# Editing an antibody Fv against a NifX family protein

The target is a putative Fe-Mo cluster-binding NifX family protein from *Dielma fastidiosa*, possibly a single domain of it.

Target sequence: MKAAVTTENQEVFQHFGKCQTFTLAVIENNQILSKSMLDAQGNGHSALVGLLQAQGVDTLVCGGIGQGAVDALSAAGIQVIRGCQGRVSMILELLAQGLLKDNPSQVCDHHDHDCKEHTC

Starting Fv: VH: QVQLVQSGAEVKKPGASVKVSCKASGYTFEIQIYQWVRQAPGQGLEWMGEILIIFDQTEYTENFKDRVTMTRDTSTSTVYMELSSLRSEDTAVYYCARIELKLGTGKLSFVWGQGTLVTVSS VL: DIQMTQSPSSLSASVGDRVTITCGASENIRDFLNWYQQKPGKAPKLLIYGATSLEDGVPSRFSGSGSGTDFTLTISSLQPEDFATYYCQNMYGNTRTFGQGTKVEIK

Here is the predicted structure of the unmutated complex.
């Protein structure tokens, strides 16, 4: 698994389309093999999905995300785990063990630019 | 060393509810998940759902989502599984199982309770 | 929910036999699969995690293989203490469904 986590100040960032940084992780056999940082090179979900696809990411972990972005990620072969919060290091350890949950009800009906603080 | 102690056996009538407790003793780590798994007589294991303690986050299988509720009481280190609208096919041994993750180790600890027999009969 | 299908449902074998048990997932679960051994009247015991990783204290005659949707548990030389029921469990996504089990009996 090559995962990307939306990241700000070592915490899961809550607005996918505005994400400036991803934490990348390679996970195999319940182990985190490597971690790195990826700087976003643009805003909006199309640019971010293209970036993640070019990096060989197959799993995105995020907080809030718009349905348009979810659809674009799925079309790119990237699975989405949404509604996450807290420290990226903890989230990655949960993911590596298969314990991290996807929350489909956390999808915003707006474009990913304007998710509110409630569960979108 | 962690031990899980479940509440005693129960006999219920169809249509009633049952609430099984699972109490942990010993030292605990930051990430704890309690799964509930049942086994009808002569049958296989059936995963009912789980609760991730730190987020109070529950997940249930489709078969149980309308009838099961899992809760925690962190002050007593106890989790509960409540199953409503009981039927004879709900007769089973109900296990709690704890998955514990010590952050930074990449290791899980698995501990099972002794099981609780719930018998549903008219 | 991801469905897990084990094969065979039961088998008879002799001590020293090589035993293989398969588990199929209804969706791609990558390598997030556990194998358990259960003896009558006891809770299950973890054997393999992450599809291929041997749990501490489990004998090396147990091995796991596979990824995606097709997984195998192998016992290279069956021992008397290995007569039990074996379960696979999905560890991917939101639910943790078990396979129906495979009973390994003395021939």
């Amino acid at each position: 698994m090559k995962a990307a986590v939306t990241t700000e100040n070592q915490e899961v960032f809550q607005h996918f389309g505005k994400c400036q940084t991803f934490t990348l992780a390679v996970i195999e056999n319940n182990q985190i093999l490597s971690k790195s940082m990826l700087d976003a090179q643009g805003n909006g979900h199309s640019a971010l999905v293209g970036l993640l696809q070019a990096q060989g990411v197959d799993t995105l972990v995020c907080g809030g995300i718009g349905q348009g972005a979810v659809d674009a990620l799925s079309a790119a072969g990237i699975q989405v785990i949404r509604g996450c919060q807290g420290r990226v290091s903890m989230i990655l350890e949960l993911l590596a063990q298969g314990l991290l949950k996807d929350n489909p009800s956390q999808v915003c009906d707006h474009h990913d630019h304007d998710c509110k603080e409630h569960t979108c | 060393q962690v031990q899980l102690v479940q509440s005693g056996a129960e006999v219920k009538k169809p249509g009633a509810s049952v609430k099984v407790s699972c109490k942990a003793s010993g030292y605990t780590f930051e990430i704890q998940i309690y799964q509930w798994v049942r086994q009808a007589p002569g049958q296989g294991l059936e995963w009912m759902g789980e609760i991730l303690i730190i987020f109070d986050q529950t997940e249930y299988t489709e078969n149980f989502k309308d009838r099961v509720t899992m809760t925690r009481d962190t002050s007593t280190s106890t989790v509960y599984m409540e199953l409503s609208s009981l039927r004879s096919e709900d007769t089973a041994v109900y296990y709690c199982a704890r998955i514990e993750l010590k952050l930074g180790t990449g290791k899980l600890s698995f501990v099972w309770g002794q099981g609780t027999l719930v018998t549903v009969s008219s | 929910d991801i469905q897990m299908t084990q094969s065979p449902s039961s088998l008879s074998a002799s001590v020293g036999d090589r035993v293989t048990i398969t588990c199929g997932a209804s969706e791609n679960i990558r390598d997030f699969l556990n194998w358990y051994q259960q003896k009558p009247g006891k809770a299950p015991k973890l054997l393999i995690y992450g599809a291929t990783s041997l749990e501490d204290g489990v004998p090396s005659r147990f091995s796991g293989s596979g990824s995606g949707t097709d997984f195998t548990l192998t016992i290279s030389s069956l021992q008397p203490e290995d007569f039990a029921t074996y379960y696979c469990q999905n560890m991917y996504g939101n639910t943790r469904t078990f396979g129906q089990g495979t009973k390994v009996e003395i021939k």

All structures and binding changes here come from computation, with nothing measured. Numbering is sequential along each chain. Binder residues carry a VH or VL label, and unlabelled residues belong to the target.

The starting Fv lies across a target helix and the loop that follows it. VH Ile31, Ile54, Phe55 and Leu103 gather around Met90, while CDR-H3 follows the helix past Glu93 and Gln97. In the loop, Leu99 meets VH Ile33 and Ile99, and Lys101 forms a salt bridge with VH Glu50. VL Phe32 rests against Met1, Gln97 and Gly98, and other VL residues reach Asn29, Asn30, Asp58 and Gln79.

## Round 1: VH E50P

VH E50P modifies CDR-H2, and predicted affinity falls sharply. The model cannot place this variant reliably, so its contacts are unknown. Proline removes the carboxylate that pairs with Lys101 and also constrains the backbone, and either effect could be responsible. The starting design remains the running best.

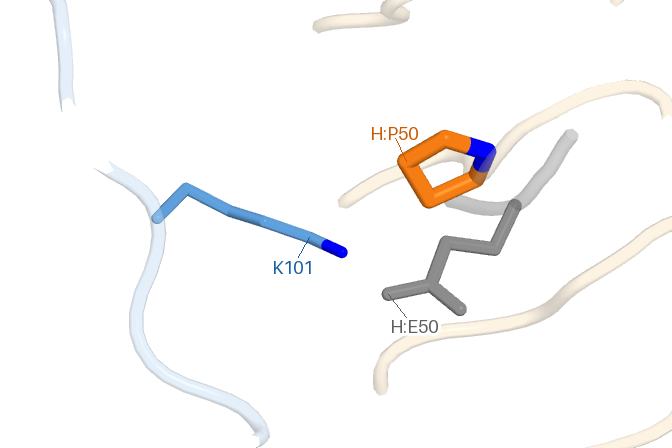
VH E50P, laid onto the earlier design's pose near Lys101, with the old side chain gray, the new one orange and the target blue. Each close-up shows one of several predicted models, with close polar atoms joined by dashes; the discussion ignores those that don't recur across predictions.

## Round 2: VH F55R and VL N94L

Predicted binding by the VH F55R and VL N94L variant trails that of the running best. VH Arg55 gives up the aromatic ring's contact with Met90 and only grazes the target. VL Leu94 keeps a backbone hydrogen bond to Lys101 but loses Asp102, and VH Gln57 leaves Lys101. Both swaps plausibly mismatch their surroundings, and neither is kept.

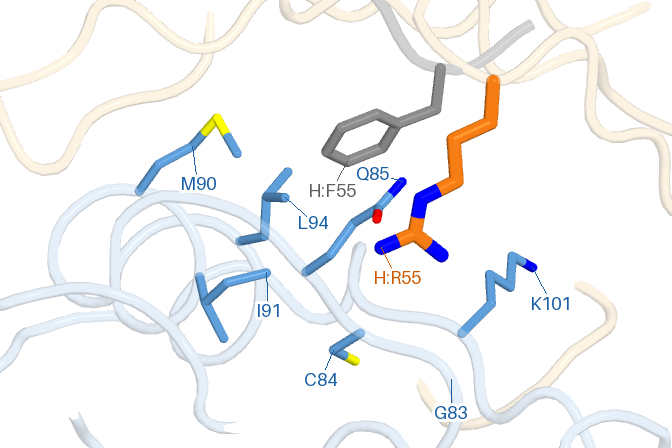
VH F55R, with target residues including Met90, Ile91, Leu94 and Lys101.

## Round 3: VH F55Q/L103N and VL Y49N/M91Q

The expected effect of VH F55Q/L103N and VL Y49N/M91Q on affinity is detrimental. The new amides in VH no longer press against Met90, and VL Asn49 only brushes Asn30. VL position 91 is marginal before and after. Thinning the nonpolar cover over Met90 is a likely cause, though no edit is isolated. The set is dropped.

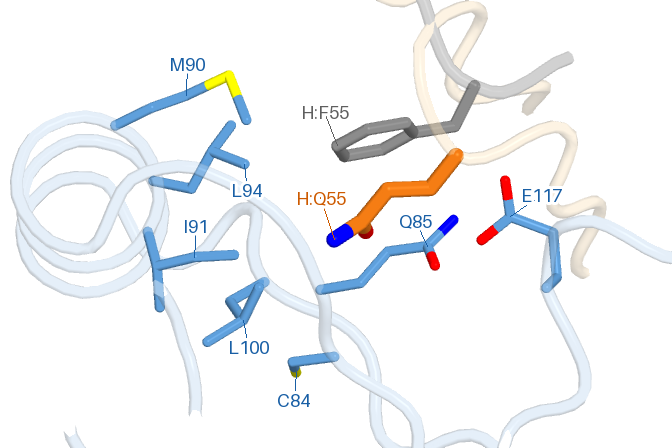
VH F55Q, with target residues including Gln85, Met90, Ile91 and Leu94.

## Round 4: VH K102E

With VH K102E, predicted affinity holds steady. Either side chain merely skims Glu93, which probably explains why reversing the charge matters so little. The starting design stays.

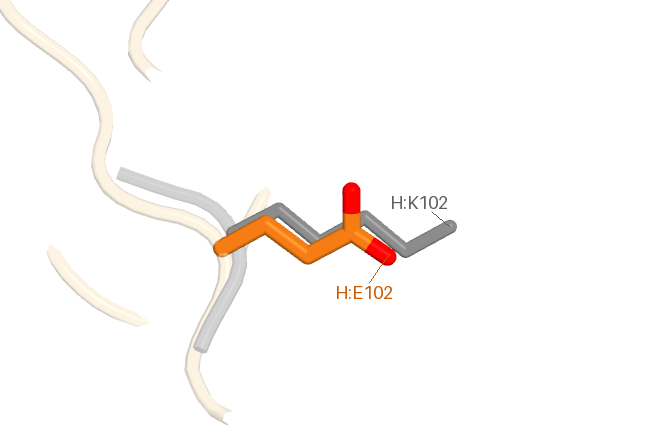
VH K102E, with no target residue close enough to be drawn.

## Round 5: VH I54M and VL D31A/Y49A/Y92N

Modelled binding by the VH I54M and VL D31A/Y49A/Y92N variant resembles that of the running best. VH Met54 preserves the nonpolar contact with Met90. VL loses hydrogen bonds to Asn29, Asn30 and Gln79, while VL Phe32 gains contact with Ala96. These polar links appear dispensable, perhaps because water can replace them. Nothing is carried forward.

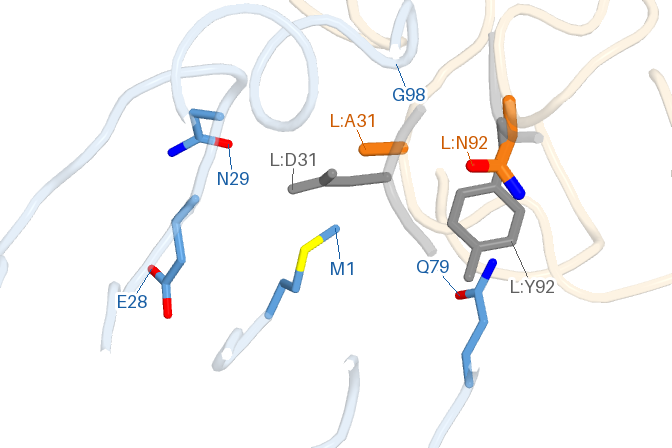
VL Y92N and D31A, with target residues including Asn29, Gln79 and Gly98.

## Round 6: VL F32Y/S53R

The computed effect of VL F32Y/S53R on affinity is beneficial. VL Tyr32 keeps the ring's contacts, extends them to Asn30 and Ala96, and hydrogen-bonds to the backbone of Leu95 and Ala96. A hydroxyl suits the end of a helix, where carbonyls often lack partners. VL Arg53 reaches further than serine, bonding to the Asn29 backbone and lying against Gln31. Either edit could supply the gain, and both enter the running best.

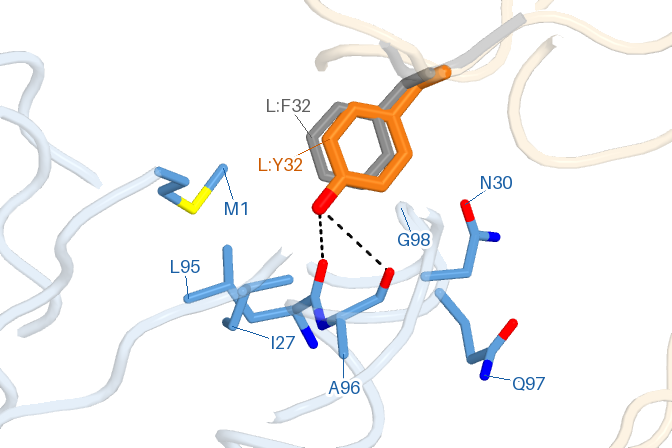
VL F32Y, with target residues including Met1, Leu95, Ala96, Gln97 and Gly98.

## Round 7: VL D31H

VL D31H leaves predicted affinity about where it was. Histidine trades a hydrogen bond to the Asn29 backbone for bonds to Asn30, and leans on Asn29. The exchange seems even, and the edit is not kept.

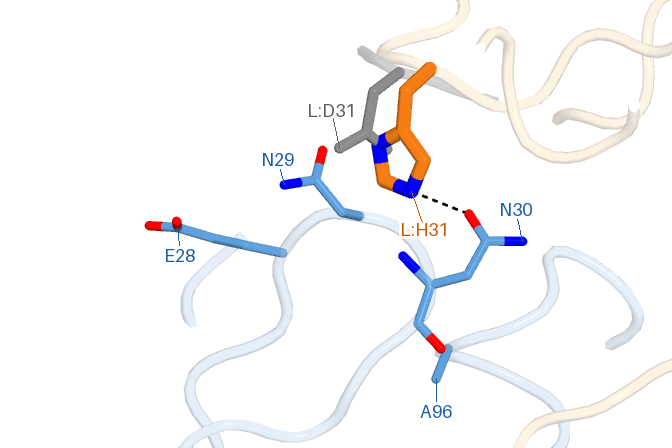
VL D31H, with Glu28, Asn29, Asn30 and Ala96.

## Round 8: VL R96V

The VL R96V variant is expected to bind much like the running best. Valine gives up a hydrogen bond to the Gly98 backbone but removes a positive charge close to Lys101. VL Gly93 gains a backbone bond to that lysine, while VH loses some contact with Lys101 and Gln97. Gains and losses may cancel, and VL Arg96 stays.

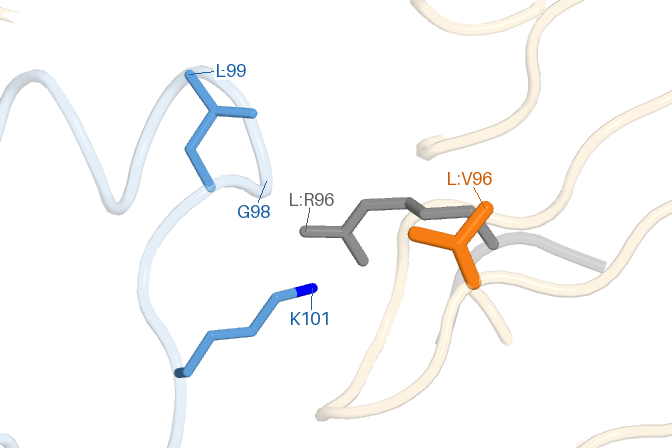
VL R96V, with Gly98, Leu99 and Lys101.

## Round 9: VL D31S/Y92L

No effect on affinity is expected from VL D31S/Y92L. VL Ser31 bonds to Asn30 in place of Asn29, and VL Leu92 cannot hydrogen-bond to Gln79. VL Tyr32 loses its hold on Met1 and the Leu95 backbone, so those links are apparently not essential here. The pair is set aside.

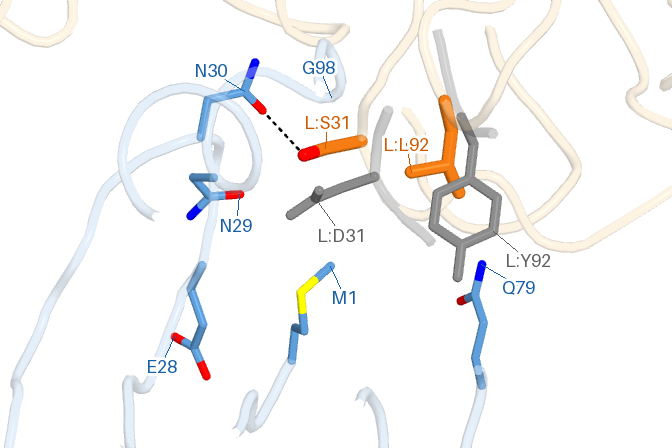
VL D31S/Y92L, with target residues including Asn29, Asn30 and Gln79.

## Round 10: VL M91H

After VL M91H, computed affinity is essentially unchanged. Histidine, like methionine, sits just at the edge of contact with Gly98 and Leu99, which may explain the tolerance. The running best stands.

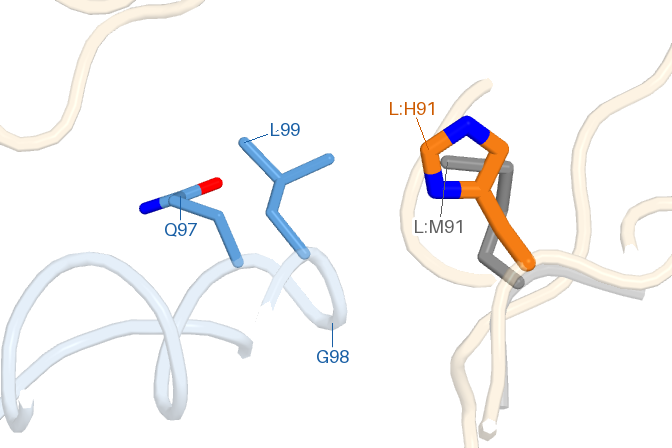
VL M91H, with Gln97, Gly98 and Leu99.

## Round 11: VL D31Q/Y32G

Predicted binding by the VL D31Q/Y32G variant falls short of the running best. VL Gln31 engages Asn29 well, but VL Gly32 abandons all of the tyrosine's contacts, and VL Arg53 loses its bond to Asn29. Since VL position 31 has tolerated varied residues, the missing ring is the likelier cause. Both edits are discarded.

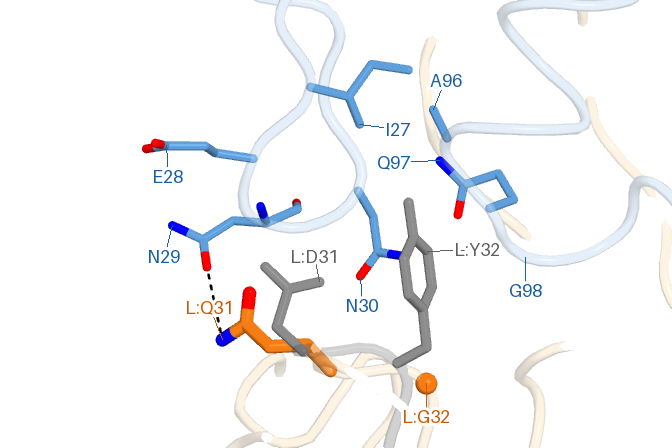
VL Y32G and D31Q, with target residues including Asn29, Ala96, Gln97 and Gly98.

## Round 12: VH I33V

The predicted effect of VH I33V on affinity is favorable. Valine, a methyl group smaller, still meets Leu99. Elsewhere VL Tyr49 regains Asn30, and VL Tyr32 loses its bond to the Ala96 backbone. The smaller side chain may let the Fv settle more comfortably, but the contacts do not explain the gain. The edit joins the running best.

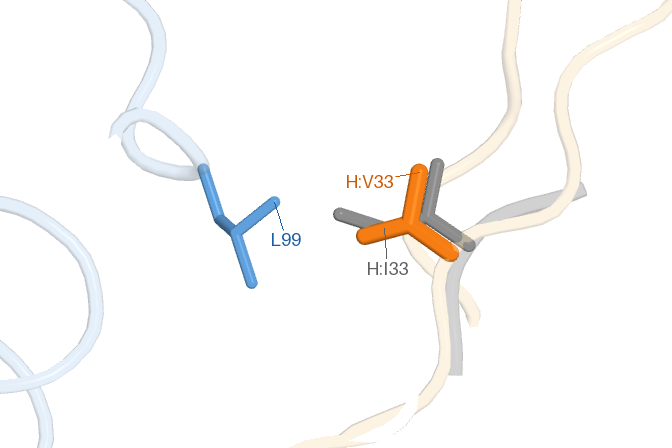
VH I33V, with Leu99.

## Round 13: VH L52F/G106N/L108V and VL Y32L

With VH L52F/G106N/L108V and VL Y32L, modelled affinity falls. VH Phe52 gains contact with Leu94 and Leu99, and VH Val108 still meets Gln97. However, VH Asn106 loses the backbone hydrogen bond to Gln97, and VL Leu32 holds only Gly98. This again suggests a need for the ring at VL position 32, though the blame may be shared. None is kept.

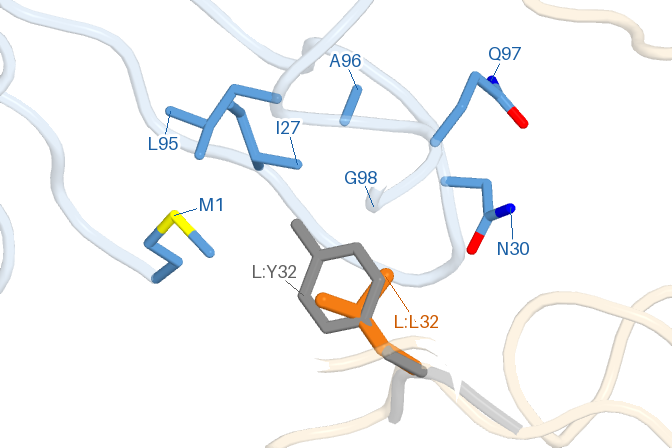
VL Y32L, with target residues including Met1, Leu95, Ala96, Gln97 and Gly98.

## Round 14: VH T58I/G106S and VL R30Y/D31S

Predicted binding by the VH T58I/G106S and VL R30Y/D31S variant surpasses that of the running best. VL Tyr30 lies against Met1 and Asp58, replacing the salt bridge to Asp58 with a hydrogen bond and giving up the link to Thr59. VL Ser31 preserves the contacts with Asn29, and VH Ser106 keeps the backbone bond to Gln97. VH position 58 stays clear of the target, while VH Phe55 gains Leu94. Broader packing may help, but no edit can be credited alone. All are carried forward.

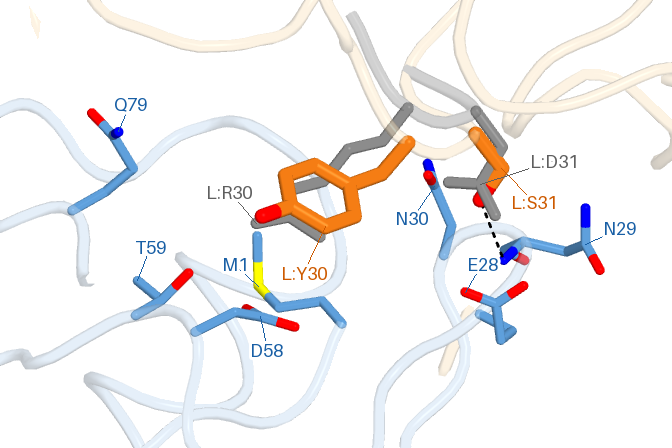
VL R30Y/D31S, with target residues including Met1, Asn29, Asp58 and Thr59.

## The final design

The best design overall carries VH I33V/T58I/G106S and VL R30Y/D31S/F32Y/S53R. It is predicted to bind far better than the start, with a confidently modelled interface.

Final Fv: VH: QVQLVQSGAEVKKPGASVKVSCKASGYTFEIQVYQWVRQAPGQGLEWMGEILIIFDQIEYTENFKDRVTMTRDTSTSTVYMELSSLRSEDTAVYYCARIELKLGTSKLSFVWGQGTLVTVSS VL: DIQMTQSPSSLSASVGDRVTITCGASENIYSYLNWYQQKPGKAPKLLIYGATRLEDGVPSRFSGSGSGTDFTLTISSLQPEDFATYYCQNMYGNTRTFGQGTKVEIK

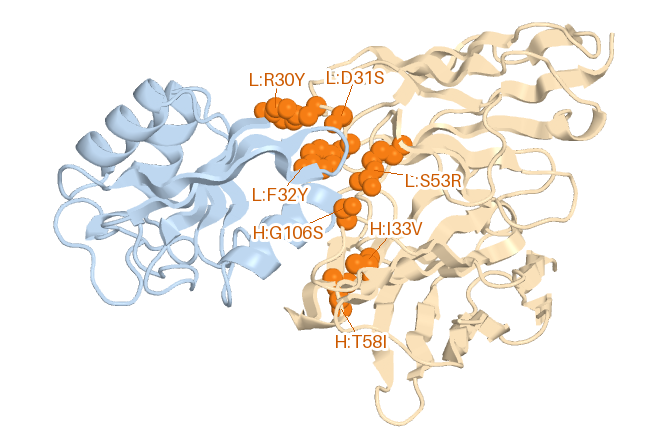
The final complex, with the target pale blue, the binder pale orange and the side chains that differ from the start as orange spheres.

## What this target wants from a binder

The predictions favor nonpolar cover over Met90, Ile91, Leu94 and Leu99. VH Phe55 and Leu103 help supply it, isoleucine or methionine serves at VH position 54, and valine is preferred to isoleucine at VH position 33. They also favor keeping VH Glu50 opposite Lys101, VL Asn94 beside Asp102, and a small residue at VH position 106, whose backbone bonds to Gln97.

At the end of the helix they favor an aromatic residue at VL position 32, with tyrosine in the best design. VL Tyr30 and Arg53 suit the neighboring surface, though neither was tested alone. VL positions 31, 91, 92 and 96 and VH position 102 appear tolerant.

The clearest thing to avoid is proline at VH position 50. Polar replacements around Met90 and removal of the ring at VL position 32 also accompany weaker predicted binding, although always in combination with other edits.